Reading a nanobody interface with the exodeoxyribonuclease 7 small subunit

The starting design is a nanobody that sits against a largely helical face of the exodeoxyribonuclease 7 small subunit from a Chloroflexota bacterium. All structures here are predicted, and all outcomes are computed from their interfaces rather than measured.

Target: MSEELTYEQALELLDRKLKALEDGDLSLDAALSVVDEARTYLRVCEQRLEEARKRIEVRPEGAGLEGPR

Starting nanobody: QVQLVESVGGLVQPGDSLRLSCAASGPTLSIAEWAWFRQVPGKEREFVSHIILDLYKKYADSVEGRFTISRDSAKRTVYLQMNTLAPEDTAAYYCAALSLSSYSSPGYYTFDSWGQGTLVTVSS

Numbering is sequential along each chain, without an antibody scheme. In the nanobody's CDR2 loop, H50, I52, L55 and Y56 cover the target's D36 to Y41 stretch, while K58 hydrogen-bonds to target S33. E33 in CDR1 pairs with target K17, L100 in CDR3 meets target L13, and framework R71 forms a salt bridge with target E4. Changes are always in the nanobody, and their contact partners are always target residues. Each variant is compared with the parent sequence, the best design so far.

Problem 1. I31 grazes E4, and L100 rests on L13. What follows from I to Y at position 31 with L to D at position 100?

Solution. The variant is far inferior by the score, and no reliable complex is predicted. A charge against hydrophobic L13 may be costly, though the bulky tyrosine could also be responsible.

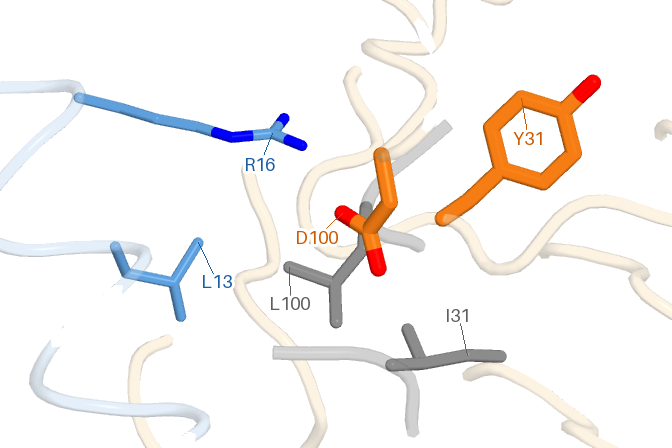
I to Y at 31 and L to D at 100 near target L13 and R16, with old side chains gray, new ones orange and target residues blue. Only one of the repeated predictions is pictured each time, with dashes for its possible hydrogen bonds; the description keeps to bonds found in a majority of the models.

Problem 2. Y56 lies across D36, E37 and T40, and K58 bonds to S33. How does Y to Q at position 56 with K to N at position 58 fare?

Solution. By the score it is far inferior, with its placement uncertain. Losing the ring's broad surface, the lysine's reach or both could explain this.

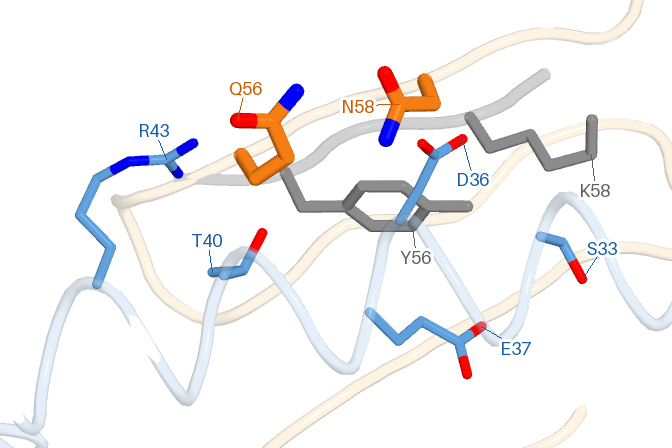
Y to Q at 56 and K to N at 58, with target S33, D36, E37 and T40.

Problem 3. Y108 only brushes E37. What does Y to G at position 108 do?

Solution. The score is about level, and the parent sequence stays. The glycine backbone hydrogen-bonds to K17, and the ring appears dispensable.

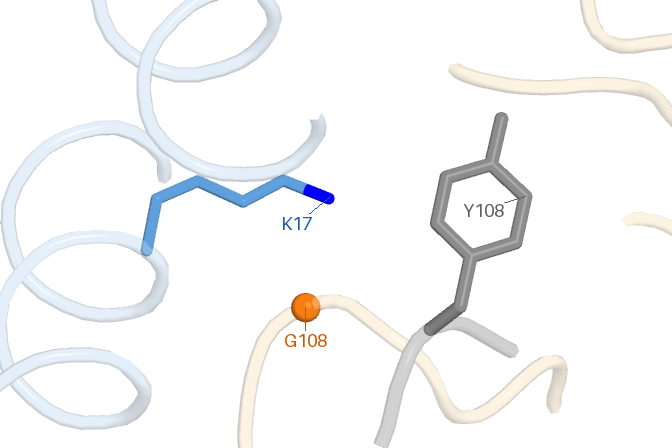
Y to G at 108 near target K17, with the old binder laid onto the new pose.

Problem 4. I52 nestles against E37, T40 and Y41, while Y103 skims R16. What about I to L at position 52 with Y to F at position 103?

Solution. These conservative changes prove far inferior by the score, leaving no trustworthy pose. Leucine's different branching may fit poorly at the well-packed position 52, but neither change is tested alone.

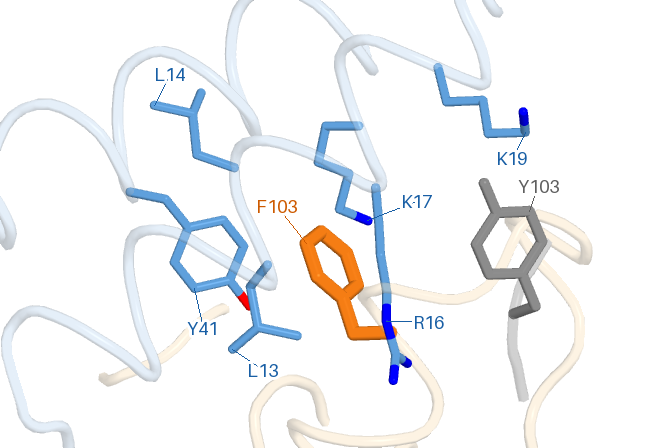
Y to F at 103 near target L13, R16 and K17, with the variant laid onto the earlier pose.

Problem 5. L55 touches T40, and Y103 is at the edge of R16. What comes of L to F at position 55 with Y to R at position 103?

Solution. The score hardly moves, so neither is kept. F55 extends to R43 and V44 as well as T40, while R103 finds no steady partner. A gain and a loss might cancel.

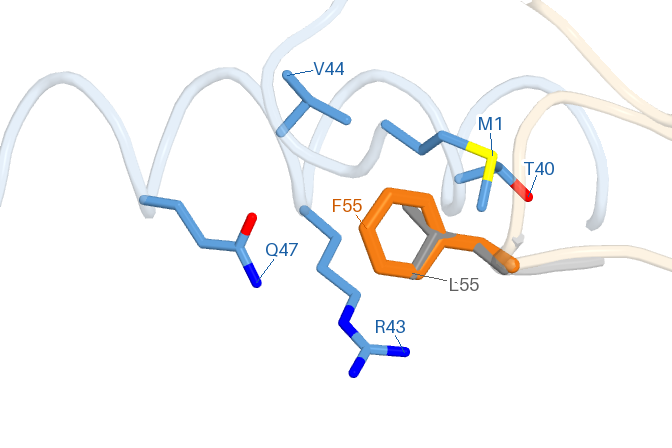
L to F at 55, with target T40, R43 and V44.

Problem 6. L53 leans on L5. How does L to F at position 53 compare?

Solution. This lone change is far inferior by the score, and the model cannot place the nanobody with confidence. The space beside L5 probably suits leucine but not a rigid ring.

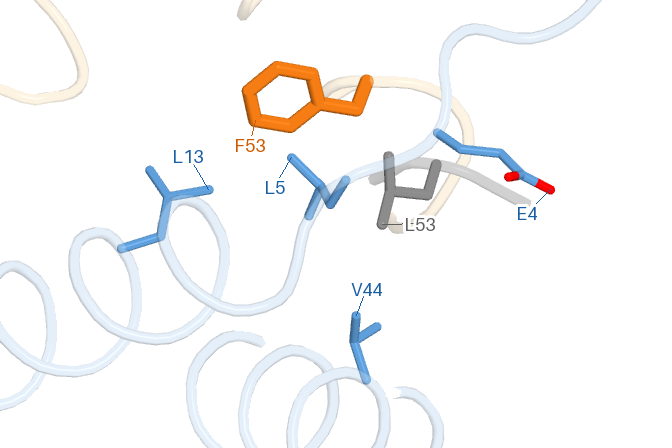
L to F at 53, with target E4, L5, L13 and V44.

Problem 7. L55 meets T40, and Y108 grazes E37. What happens with L to M at position 55 and Y to R at position 108?

Solution. The pair is superior by the score and becomes the parent sequence. M55 lies against R43 and V44, with a backbone hydrogen bond to R43, and R108 reaches L26. Flexible methionine may follow the helix surface better, though either change could supply the gain.

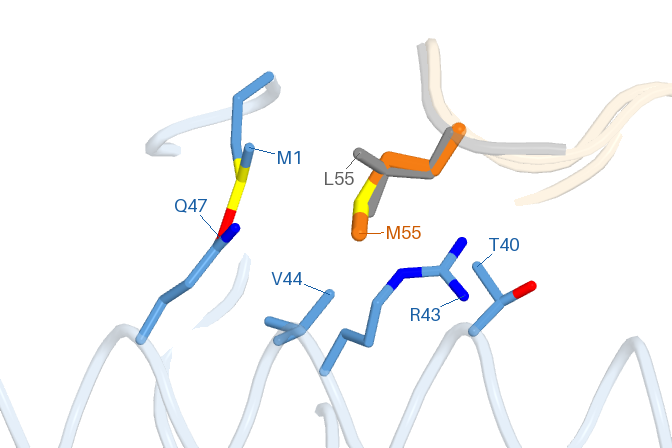
L to M at 55, with target T40, R43, V44 and Q47.

Problem 8. S30 has slight contact with E4. What is the effect of S to A at position 30?

Solution. The score is essentially unchanged, and serine stays. A30 just brushes E3, suggesting that the hydroxyl contributes little in this parent sequence.

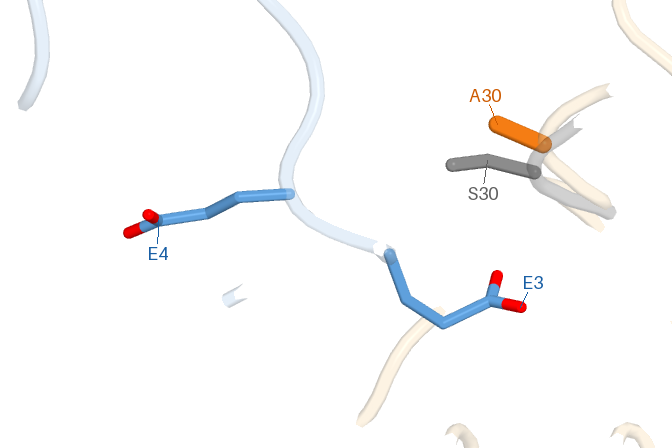
S to A at 30, with target E3 and E4.

Problem 9. Y56 still covers D36, E37 and T40. What does Y to A at position 56 do?

Solution. Alanine is far inferior by the score, with no dependable pose. This isolates position 56, where a methyl group presumably cannot replace the ring's coverage of the helix.

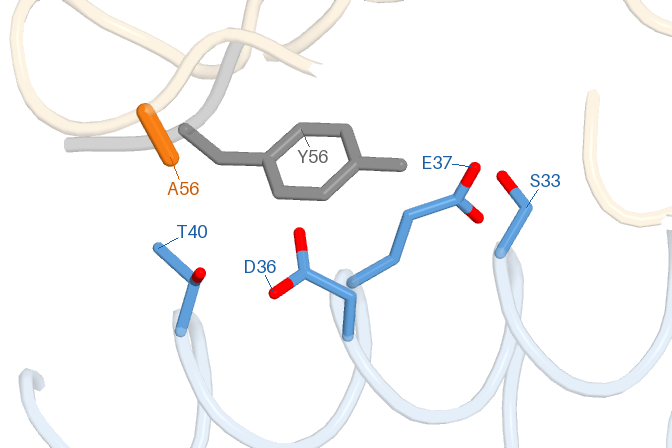
Y to A at 56, with target S33, D36, E37 and T40.

Problem 10. Y103 now rests against E12 and R16. How does Y to L at position 103 fare?

Solution. Leucine is superior by the score and is carried forward. It contacts Q9, E12 and L13, and backbone hydrogen bonds to R16 form at both L103 and S105. The compact hydrophobic side chain may let CDR3 settle closer to the helix.

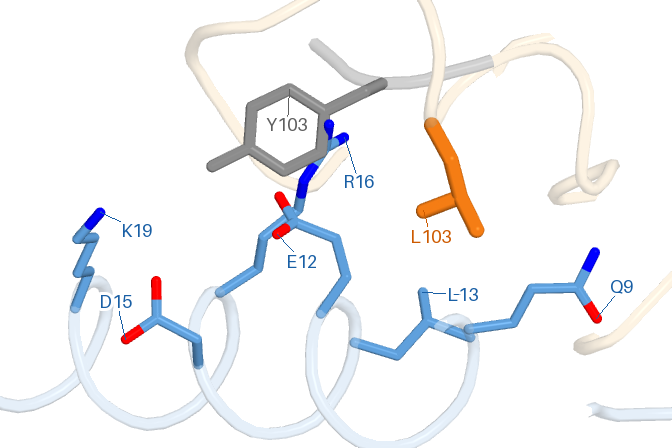
Y to L at 103, with target Q9, E12, L13 and R16.

Problem 11. A32 lightly touches L13 and Y41, and R108 now skims R16. What follows from A to P at position 32 with R to G at position 108?

Solution. The result is superior by the score, and both changes join the parent sequence. P32 sits on L5, and G108 makes a backbone hydrogen bond to R16. Elsewhere, S30 bonds to the E4 backbone, L53 meets E4, and Y109 meets R16. Proline may stiffen CDR1 while glycine removes a positive charge near R16, but their shares are unknown.

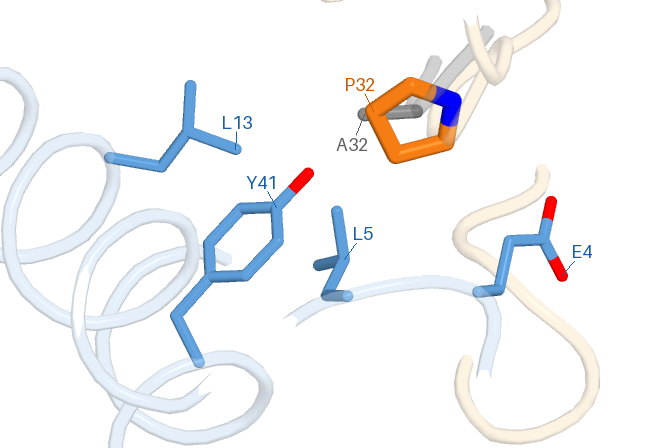
A to P at 32, with target E4, L5, L13 and Y41.

Problem 12. M55 engages R43 and V44, and L103 engages E12, L13 and R16. What about M to L at position 55 with L to G at position 103?

Solution. By the score, this variant is inferior. L55 retreats to T40, G103 has no lasting contact, and S30 and Y109 lose their hydrogen bonds. Reduced packing at either site could loosen the wider interface.

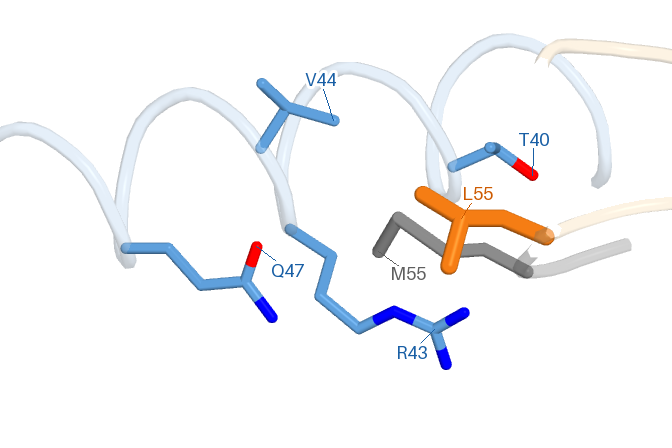
M to L at 55, with target T40, R43 and V44.

Problem 13. I31 grazes E4, while L100 now lies against L5 and Q9. How does I to L at position 31 with L to F at position 100 compare?

Solution. It comes out inferior by the score. L31 stays peripheral, and F100 contacts Q9, E12 and L13 but leaves L5. Although M55 gains T40, the S30 and Y109 hydrogen bonds disappear, so the ring may be displacing the loops.

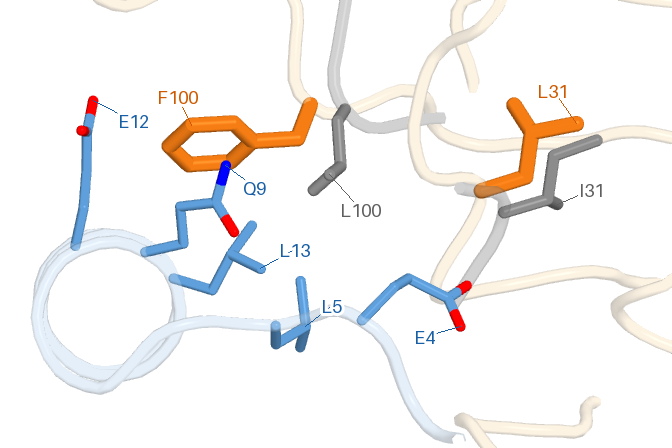
I to L at 31 and L to F at 100, with target E4, L5, Q9, E12 and L13.

Problem 14. S30 touches E4 and bonds to its backbone. What does S to Y at position 30 do?

Solution. Tyrosine is inferior by the score. It spreads over E3, E4 and L5 but lacks the hydrogen bond. Since alanine was tolerated earlier, bulk may matter as much as the lost bond.

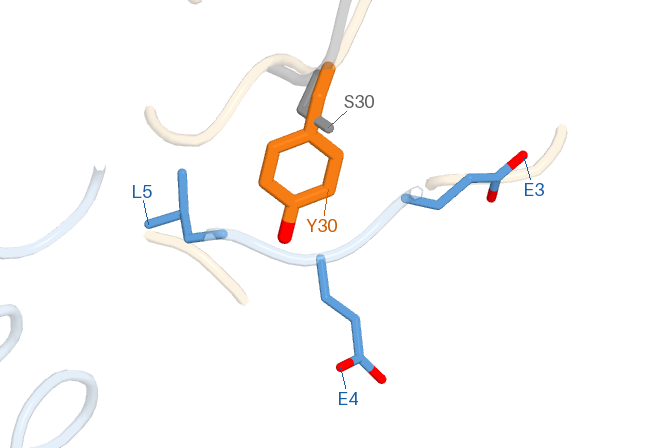
S to Y at 30, with target E3, E4 and L5.

Problem 15. K58 hydrogen-bonds to S33, and the S105 backbone to R16. What comes of K to L at position 58 with S to W at position 105?

Solution. The score marks the pair as inferior. L58 scarcely reaches S33, W105 leans on R16 without the bond, and G108 and Y109 lose their backbone bonds too. Hydrophobic contact seems a poor substitute for these polar links.

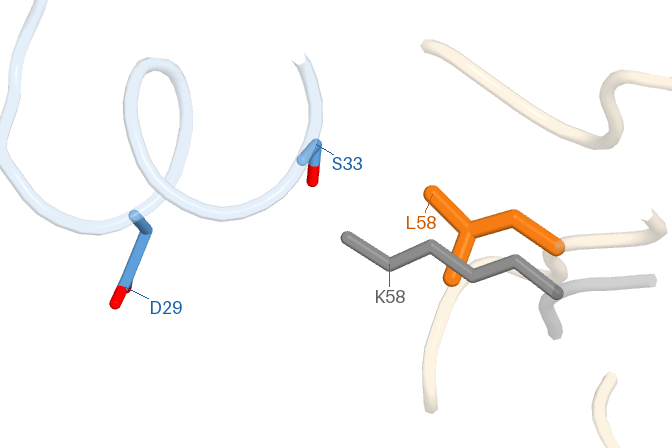
K to L at 58, with target D29 and S33.

Problem 16. I52 and Y56 together cover D36, E37, T40 and Y41. What happens with I to P at position 52 and Y to F at position 56?

Solution. The variant is far inferior by the score and has no convincing pose. Proline may distort CDR2, so the value of the tyrosine hydroxyl remains unresolved.

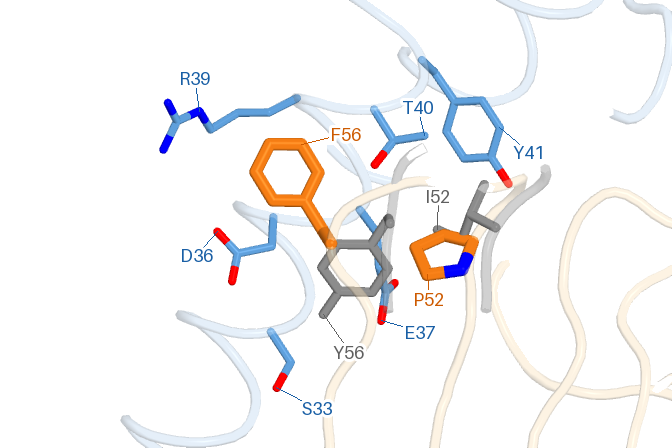
I to P at 52 and Y to F at 56, with target D36, E37, T40 and Y41.

Problem 17. G107 has no steady partner, while Y109 lies along R16, K17 and A20 and bonds to K17 through its backbone. How does G to N at position 107 with Y to M at position 109 fare?

Solution. The score is roughly equal, and the parent sequence stands. Neither new residue holds a contact, G108 loses its bond to R16, and M55 gains T40. The contacts do not explain why this costs so little.

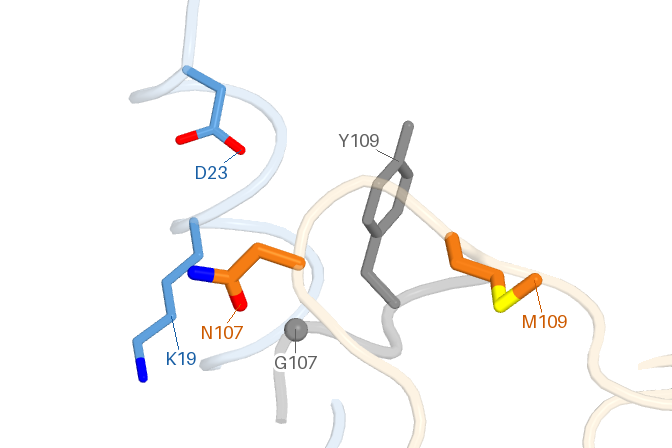
G to N at 107 and Y to M at 109 near target K19 and D23, with the old binder laid onto the new pose.

Problem 18. E33 forms a salt bridge with K17 and a hydrogen bond with Y41, despite the like charge of nearby E37. M55 contacts R43 and V44. What follows from E to W at position 33 with M to E at position 55?

Solution. It is far inferior by the score, with no credible complex predicted. Tryptophan cannot keep the salt bridge, and glutamate may suit V44 poorly. Either could be to blame.

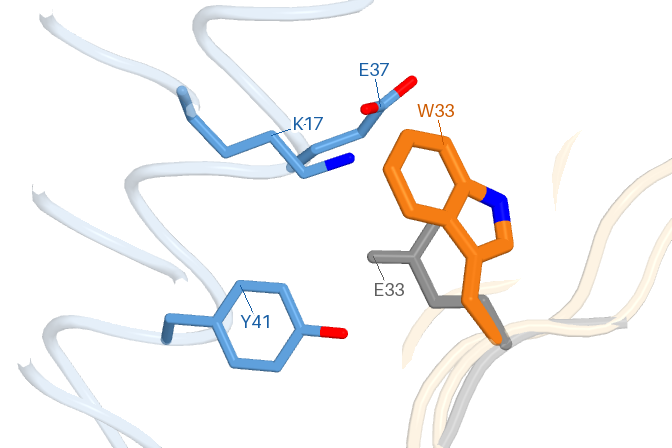
E to W at 33 near target K17, E37 and Y41, with the variant laid onto the earlier pose.

The best design overall is the variant from Problem 11, far superior to the start by the score and with a confidently predicted interface. It carries A to P at position 32, L to M at 55, Y to L at 103 and Y to G at 108.

Final nanobody: QVQLVESVGGLVQPGDSLRLSCAASGPTLSIPEWAWFRQVPGKEREFVSHIILDMYKKYADSVEGRFTISRDSAKRTVYLQMNTLAPEDTAAYYCAALSLSSLSSPGGYTFDSWGQGTLVTVSS

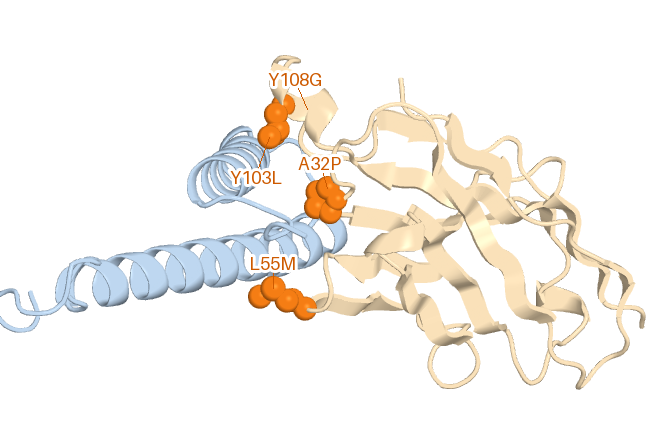
The final complex, with the target pale blue, the binder pale orange and side chains that differ from the start as orange spheres.

The predictions favor a closely fitted CDR2 on the target's D36 to V44 stretch: the broad ring of Y56, branched I52 and flexible M55. Around target L5, Q9 and L13 they favor compact hydrophobic side chains, namely the nanobody's P32, L53, L100 and L103. They also favor keeping polar links from nanobody E33 to target K17 and Y41, from K58 to S33, and from the CDR3 backbone to R16.

The clearest changes to avoid, each tested alone, are alanine at position 56 and aromatic rings at positions 53 and 30. Paired changes also caution against aspartate or phenylalanine at 100, glycine at 103, tryptophan at 33 or 105, and replacing I52. On this target, touching more residues does not by itself improve predicted binding.